# Substitutions in a minibinder against a bacterial cytoplasmic protein

Target, a bacterial cytoplasmic protein: MLKLQQFNDEQLRVLAHAVEIAEDVTSNYYKISFNQWKRHRYDIKTLAHLKKDEITYEAFAQITRYIWNPSQKFRGGQQFDYYKICLQDHVILEALARESELKLLPLAAYIVTHELVHVIRFSKFLQNFQASPTEQMKEEVLVHAITLEMLGKVKLPGLNYVLNSYYASCQMEKFSER

Starting minibinder: DDDDEEELEELIRNGDVEIQINKTLSPDGLVLFIEVIVTINDDDDDDDDEDLMKMVQKYVRKQLSQ

The two are predicted to dock like this:
Amino acid sequence: MLKLQQFNDEQLRVLAHAVEIAEDVTSNYYKISFNQWKRHRYDIKTLAHLKKDEITYEAFAQITRYIWNPSQKFRGGQQFDYYKICLQDHVILEALARESELKLLPLAAYIVTHELVHVIRFSKFLQNFQASPTEQMKEEVLVHAITLEMLGKVKLPGLNYVLNSYYASCQMEKFSER
Amino acid sequence: DDDDEEELEELIRNGDVEIQINKTLSPDGLVLFIEVIVTINDDDDDDDDEDLMKMVQKYVRKQLSQ
């Protein structure tokens, strides 16, 4: 029986630090107050707390967004949303094992910051549910660029390696057809 | 709860609740994005929305596991 590798206690402490960094840079960039954070309802989970449907092998993270459109009689029909950010310990750990230059703290900071930018952009209605594949790709390019800008000012050992690794992905999208 | 699943399936069948599930993998492969859009069409229902949200989350989990 194959058992998925989870973050150990030390790695969980590193992740907590990465989340703090991600939340700080996101709050500063978007000028988000404490009360505004209460309105951006999200949870961050690691493998130990993931259900089978929240586990993937395709990505470092899975974001599940629930968009609730209540009837007019309930809450005046006001739409609200909720986000689950499901970090994939096993995928992240495999990447760390393959590349000695890749370190957990800067990688996790990048991953969580990238996801928080998505959360904020959806919550501010800047991202469209009915987006075409081209618009979705444009959004990912933009979110990646914003994430690079936010983290480019952070002094963190190993972060430049992470940012450079994903800069090539952004450049390839800029070169693809057009 | 099996009773909750049957209740939600009846609401969906009647059109009282609409659920859309969309999956997208980011181009760089970093993120699997899952979007669940829930629309409530029954204006006469004053049931607790939190209970309905829990039923929907359970239903979506089952659908994604298939």
């Amino acid at each position: 029986m194959l058992k998925l590798q989870q973050f150990n206690d030390e790695q969980l402490r590193v992740l907590a630090h990465a989340v703090e960094i991600a939340e700080d840079v996101t709050s500063n960039y978007y000028k988000i107050s404490f009360n505004q954070w209460k309105r951006h309802r999200y949870d961050i989970k690691t493998l130990a707390h993931l259900k089978k449907d929240e586990i993937t092998y395709e990505a470092f993270a899975q974001i599940t967004r629930y968009i609730w459109n209540p009837s007019q009689k309930f809450r005046g029909g006001q739409q609200f949303d909720y986000y689950k950010i499901c970090l994939q310990d096993h995928v992240i750990l495999e990447a760390l094992a393959r590349e000695s230059e890749l370190k957990l703290l800067p990688l996790a900071a990048y991953i969580v910051t990238h996801e928080l930018v998505h959360v904020i952009r959806f919550s501010k209605f800047l991202q469209n549910f009915q987006a075409s594949p081209t618009e979705q790709m444009k959004e990912e390019v933009l979110v990646h660029a914003i994430t690079l800008e936010m983290l480019g000012k952070v002094k963190l050992p190993g972060l430049n390696y992470v940012l450079n690794s994903y800069y090539a992905s952004c450049q390839m999208e800029k070169f693809s057809e057009r | 709860d099996d009773d909750d699943e049957e209740e939600l399936e009846e609401l969906i069948r009647n059109g009282d609740v609409e659920i859309q599930i969309n999956k997208t993998l980011s181009p760089d492969g970093l993120v699997l994005f899952i979007e669940v859009i829930v629309t409530i069409n029954d204006d006469d229902d004053d049931d607790d929305d939190e209970d309905l949200m829990k039923m929907v989350q359970k239903y979506v989990r089952k659908q994604l596991s298939q």

All structures and binding outcomes described here were computed, and none was measured.

Trial 1. The starting design received I37L and D46Q. Binder I37, in the second strand, lay against target I67, while loop residue D46 had no lasting contact. Predicted binding was essentially unchanged, and the starting design remained the current lead. L37 kept target I67 and added F129, and Q46 met F74, but these extra contacts brought no evident benefit.

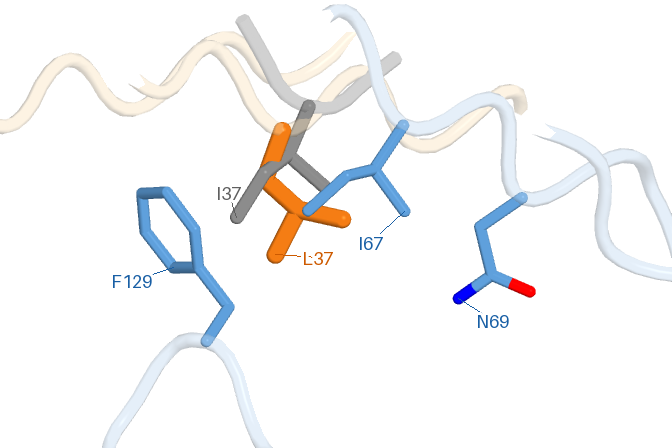
I37L near target I67, N69 and F129, with the old side chain gray, the new one orange and target residues blue. The close-ups each come from a single predicted structure, whose polar contacts are dashed; some don't hold up in repeat predictions, and the text doesn't count them.

Trial 2. D46M was paired with M53F. Binder D46 made no persistent contact, and M53, in the second helix, rested on target W68 and F80. The pair was predicted to be tolerated, with no change of lead. M46 only grazed target F74, while F53 kept W68 and traded F80 for Y66 and Y82, apparently an even exchange among aromatic partners.

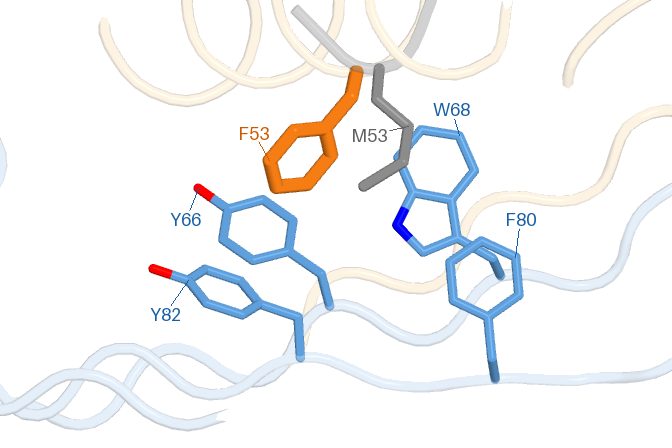
M53F with target Y66, W68, F80 and Y82.

Trial 3. K23R altered the binder's first strand and L52I its second helix. K23 had no regular partner, and L52 touched target W68. Predicted binding was improved, and this design became the current lead. R23 formed a salt bridge with target E58, I52 let go of W68, and binder D49 gained hydrogen bonds to target S71. Arginine's long, charged side chain may have helped by reaching the carboxylate, but neither substitution was tested alone.

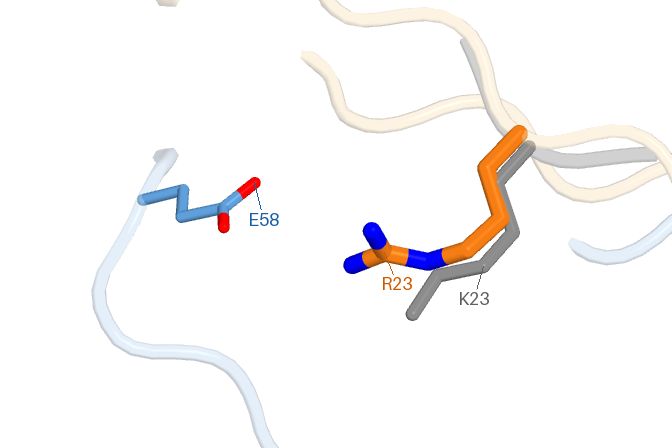
K23R with target E58.

Trial 4. I34T replaced a second-strand residue that lay against target Q62 and T64 and shared backbone hydrogen bonds with I63 and R65. The substitution was predicted to diminish binding and was dropped. T34 preserved the backbone bonds and the T64 contact but lost Q62. In this background, the smaller, polar side chain may have covered the target strand less well.

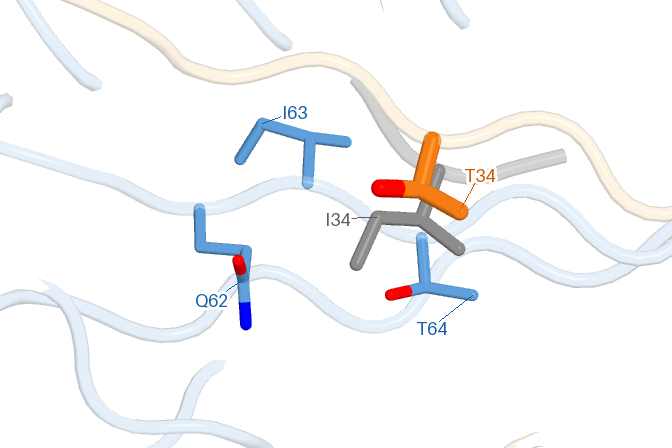
I34T with target Q62, I63 and T64.

Trial 5. I37V shortened a binder side chain that now touched target I67 and Q130. Predicted binding was weaker, so I37 stayed. V37 reached only I67. Since leucine had been tolerated in trial 1, alongside D46Q, this position seemed to need more reach than valine offered.

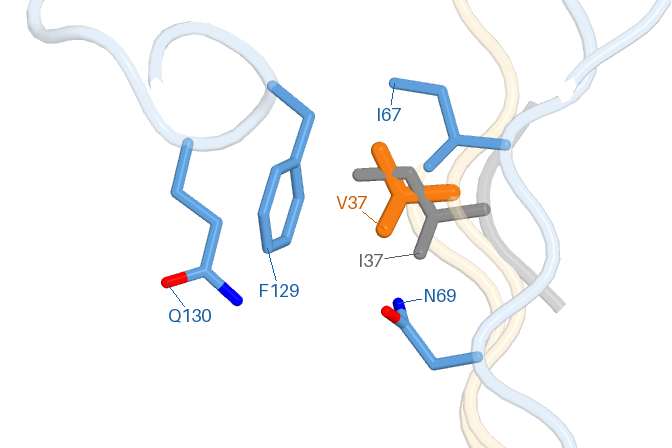
I37V with target I67, N69, F129 and Q130.

Trial 6. R61N changed a residue of the binder's second helix that touched target D53 and sat near the like charge of K84. It was expected to hurt and was not kept. N61 still met D53, but binder V31, L32 and I37 each lost a contact. Any relief of repulsion was apparently outweighed, perhaps because the short amide was a poorer partner for the acidic D53.

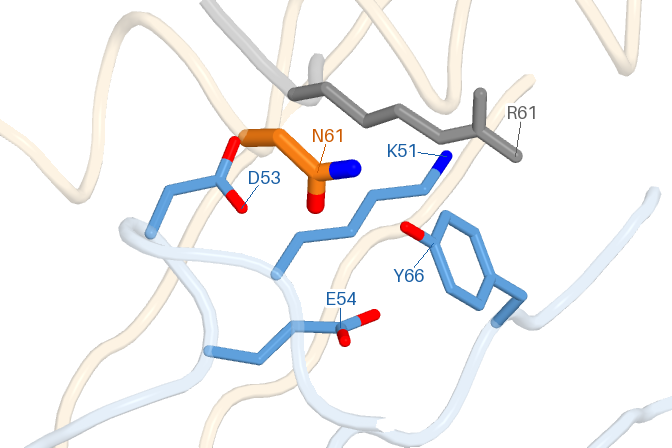
R61N with target K51, D53, E54 and Y66.

Trial 7. L30F enlarged a loop residue just before the binder's second strand. L30 nestled against target F60, Y110 and Y166, with backbone hydrogen bonds to F60 and A61. The substitution was predicted to boost binding and was carried forward. F30 lost the A61 bond but kept the other contacts and added target I111, H114 and H144. Its ring probably filled this largely aromatic pocket more completely than leucine had.

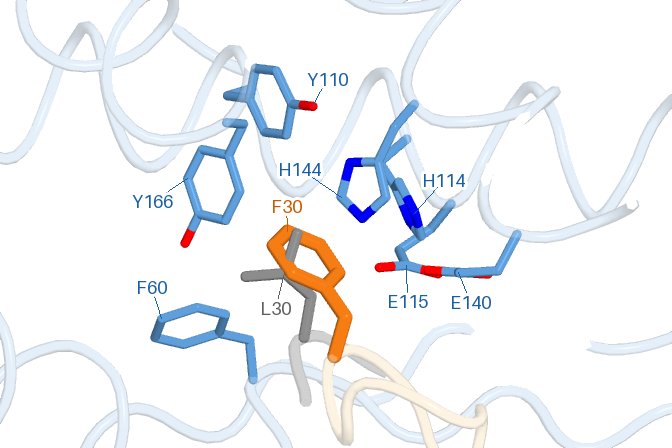
L30F among target F60, Y110, H114, E115, E140, H144 and Y166.

Trial 8. V56W and Q57W were made together in the binder's second helix, where V56 touched target W68 and Q57 touched Y66. Predicted binding was greatly reduced, and both were discarded. W56 met target Y66 and W68, and W57 met F80 and Y82, but binder T39 and I40 lost contacts with target N69 and P70. The adjacent bulky rings may have disturbed the end of the neighbouring strand.

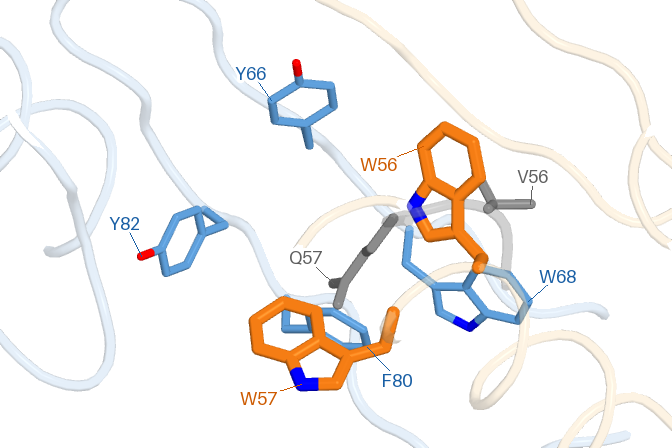
V56W and Q57W with target Y66, W68, F80 and Y82, the old binder laid onto the new pose.

Trial 9. E35N and V36A changed the middle of the binder's second strand. E35 formed a salt bridge with target R65 and lay against I67 and F129; V36 touched Y66 and bonded through its backbone to R65 and I67. The pair was predicted to be severely damaging and was rejected. N35 offered only a hydrogen bond to R65, while A36 retained valine's partners. The binder shifted, and its P27 left target Q136 and M137. Both the lost charge and alanine's weaker preference for strands could have contributed.

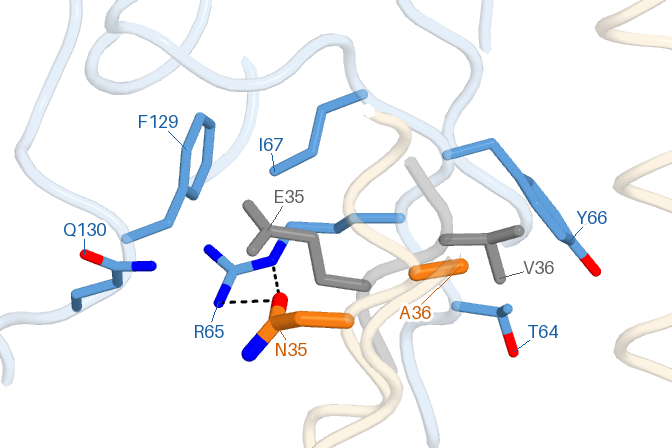
E35N and V36A with target T64, R65, Y66, I67, F129 and Q130.

Trial 10. L25F and L32F placed a ring in each binder strand. L25 touched target E58, and L32 touched T56 and Q62 while pairing its backbone with A61 and I63. Predicted binding was far weaker, leaving the current lead in place. F25 merely brushed target Q136, F32 lost T56, and the salt bridge from binder R23 to target E58 disappeared. One or both rings probably fitted this rather polar surface poorly.

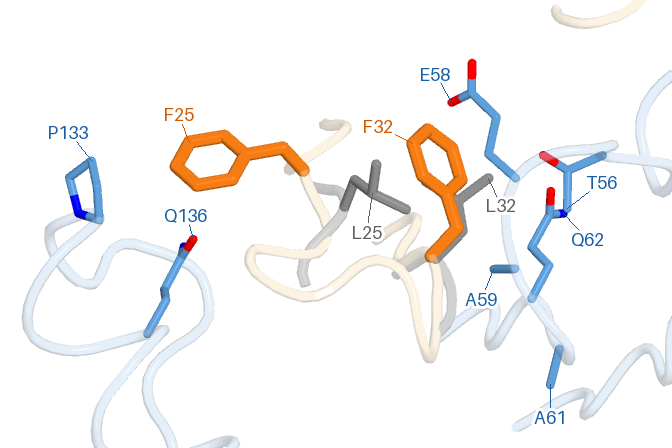
L25F and L32F with target T56, E58, A59, A61, Q62, P133 and Q136.

Trial 11. L32T was combined with R61H. Binder L32 lay against target T56 and Q62, and binder R61 touched K51 and D53, close to K84. The combination was predicted to be advantageous and became the current lead. T32 lost T56 but kept Q62 and the backbone pairing. H61 retained K51 and D53, added E54, hydrogen-bonded to D53 and avoided the like-charge approach to K84. Threonine's preference for strands and histidine's polar ring may each have helped. The gain came despite the loss of binder R23's salt bridge to target E58.

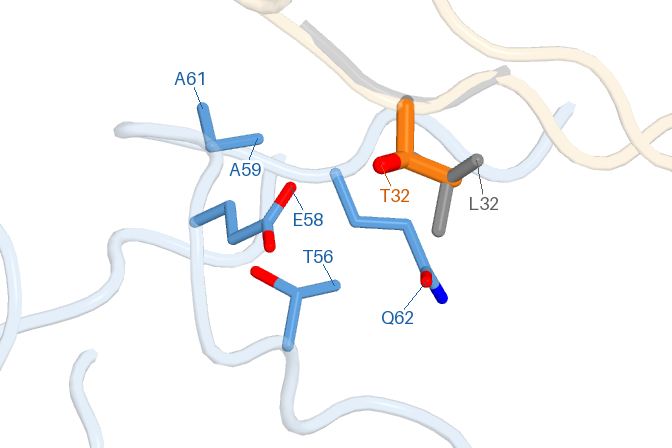
L32T with target T56, E58, A59, A61 and Q62.

Trial 12. T24R lengthened a first-strand binder residue that only skimmed target F129 and Q136. Predicted binding was about the same, and it was not adopted. R24 lay against both, hydrogen-bonding to Q136 and the F129 backbone. The cost of immobilizing a flexible side chain may have offset these bonds.

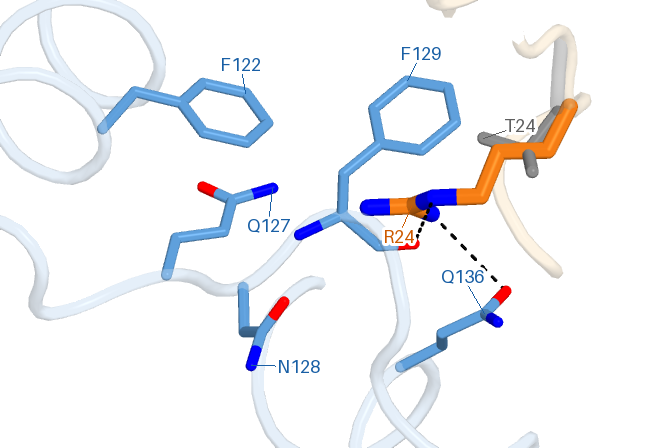
T24R with target F122, Q127, N128, F129 and Q136.

Trial 13. T24R was joined by V31T. Binder T24 made only glancing contacts, while V31, in the second strand, touched target A61, I63 and E115. The pair was expected neither to help nor to hurt, and the current lead stood. R24 repeated its contacts, and T31 gave up A61 while hydrogen-bonding to E115, seemingly an even trade.

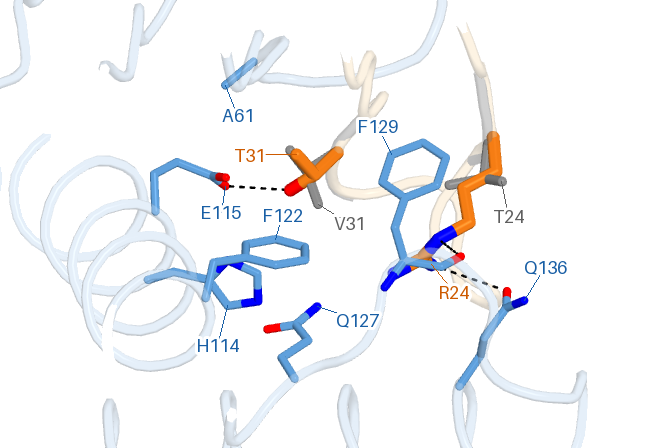
T24R and V31T with target A61, H114, E115, F122, Q127, F129 and Q136.

Trial 14. T24R was next tried with T39D. Binder T24 sat lightly by target F129 and Q136, and T39, late in the second strand, touched and hydrogen-bonded to N69. Predicted binding was unchanged, and neither was retained. R24 behaved as before, and D39 preserved both interactions with N69, suggesting that either small polar side chain could serve.

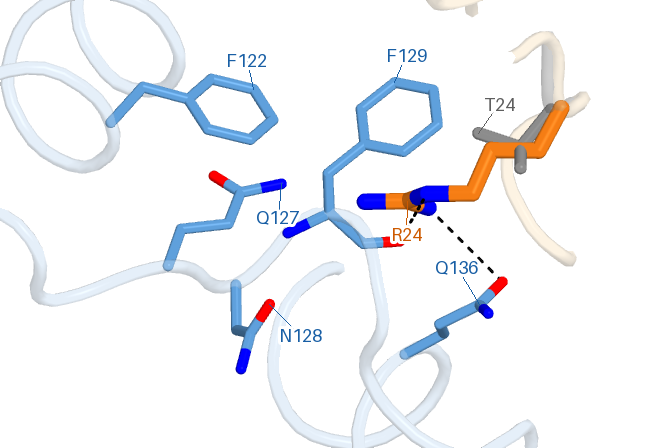
T24R with target F122, Q127, N128, F129 and Q136.

Trial 15. N22T accompanied V31T. Binder N22, in the first strand, rested on target F129, and V31 on A61, I63 and E115. The substitutions were predicted to be tolerated but did not displace the current lead. T22 left F129 and scarcely reached Q130, while T31 again bonded to E115. The contact between binder N22 and target F129 therefore appeared dispensable.

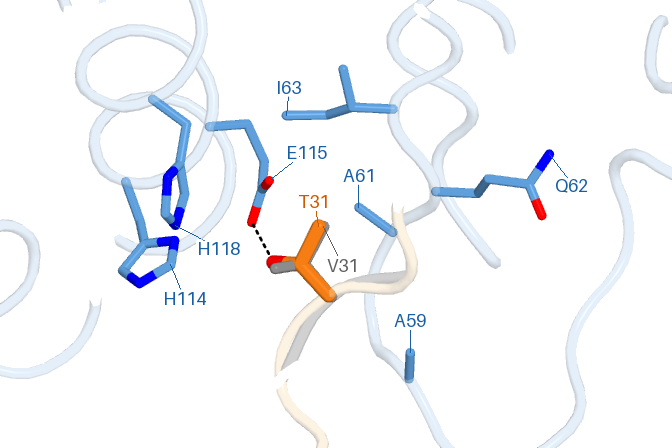
V31T with target A59, A61, Q62, I63, H114, E115 and H118.

Trial 16. I34T was made again, in a lead that now carried F30, T32 and H61. Binder I34 still lay against target Q62 and T64. Predicted binding was essentially unchanged, and isoleucine stayed. T34 kept T64 and the backbone pairing, and this time hydrogen-bonded to Q62. That bond may have compensated for the lost packing, which would explain the difference from trial 4.

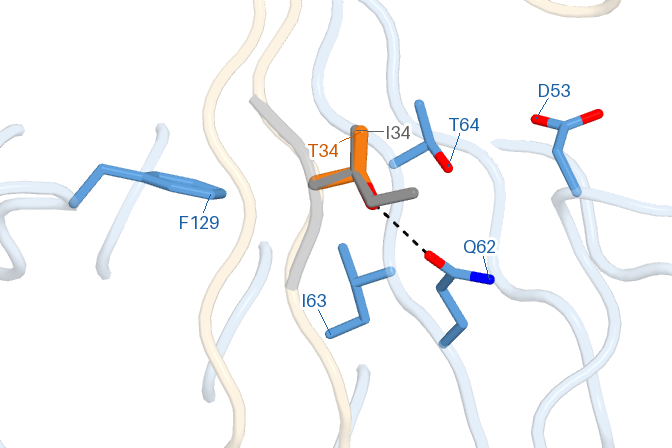
I34T with target D53, Q62, I63, T64 and F129.

Trial 17. V31T was tested alone, at the binder position touching target A61, I63 and E115. It was predicted to be neutral and was not taken up. T31 again lost A61 and bonded to E115. Being similar in shape to valine, threonine presumably fitted this partly polar site equally well.

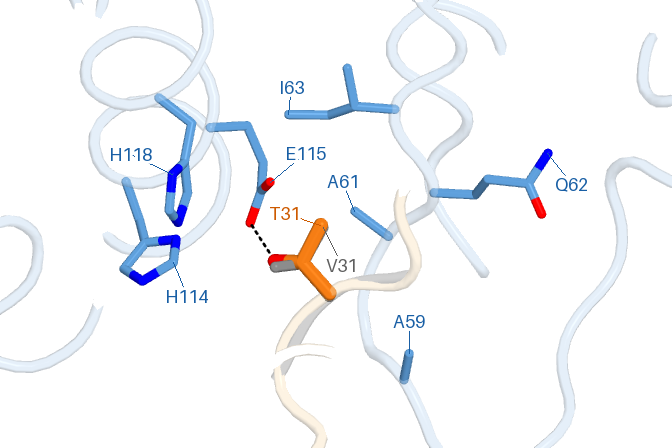
V31T with target A59, A61, Q62, I63, H114, E115 and H118.

Trial 18. D47A removed a charge from a binder loop residue with no stable target contact. Predicted binding held level, and D47 was kept. A47 made only marginal contact with target K73, consistent with a position outside the main interface.

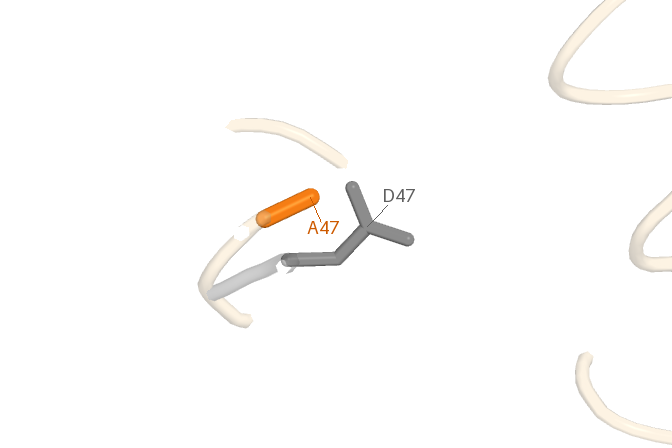
D47A, with no target residue close enough to be drawn.

The best design overall was the lead from trial 11, carrying K23R, L30F, L32T, L52I and R61H. Its interface was modelled with confidence, and its predicted binding was much stronger than that of the starting design.

Final minibinder: DDDDEEELEELIRNGDVEIQINRTLSPDGFVTFIEVIVTINDDDDDDDDEDIMKMVQKYVHKQLSQ

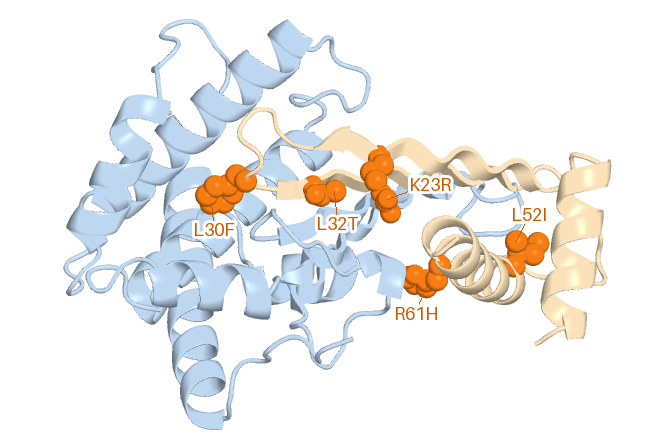
The whole final complex, with the target pale blue, the binder pale orange and side chains that differ from the start as orange spheres.

The predictions favored a binder whose residues 30 to 40 paired backbone to backbone with the target from F60 to N69. The clearest single gain came from phenylalanine at binder position 30, in the pocket lined by target F60, Y110, I111, H114, H144 and Y166. Along the strand, the best design held binder F33 against target I63 and F122, an acidic E35 opposite target R65, and V36 and V38 against target Y66 and W68. Position 37 favored a hydrophobic side chain larger than valine, and isoleucine was the safer choice at 34. Position 31 accepted valine or threonine, and 39 threonine or aspartate.

In the binder's second helix, M53, V56 and Q57 covered the target's aromatic patch around W68. Histidine at 61, facing target D53, was favored together with threonine at 32, as was arginine at 23 together with isoleucine at 52. Added contacts at binder positions 24 and 46 brought no predicted gain. The changes to avoid were asparagine at 61, paired tryptophans at 56 and 57, paired phenylalanines at 25 and 32, and the joint shortening of E35 and V36.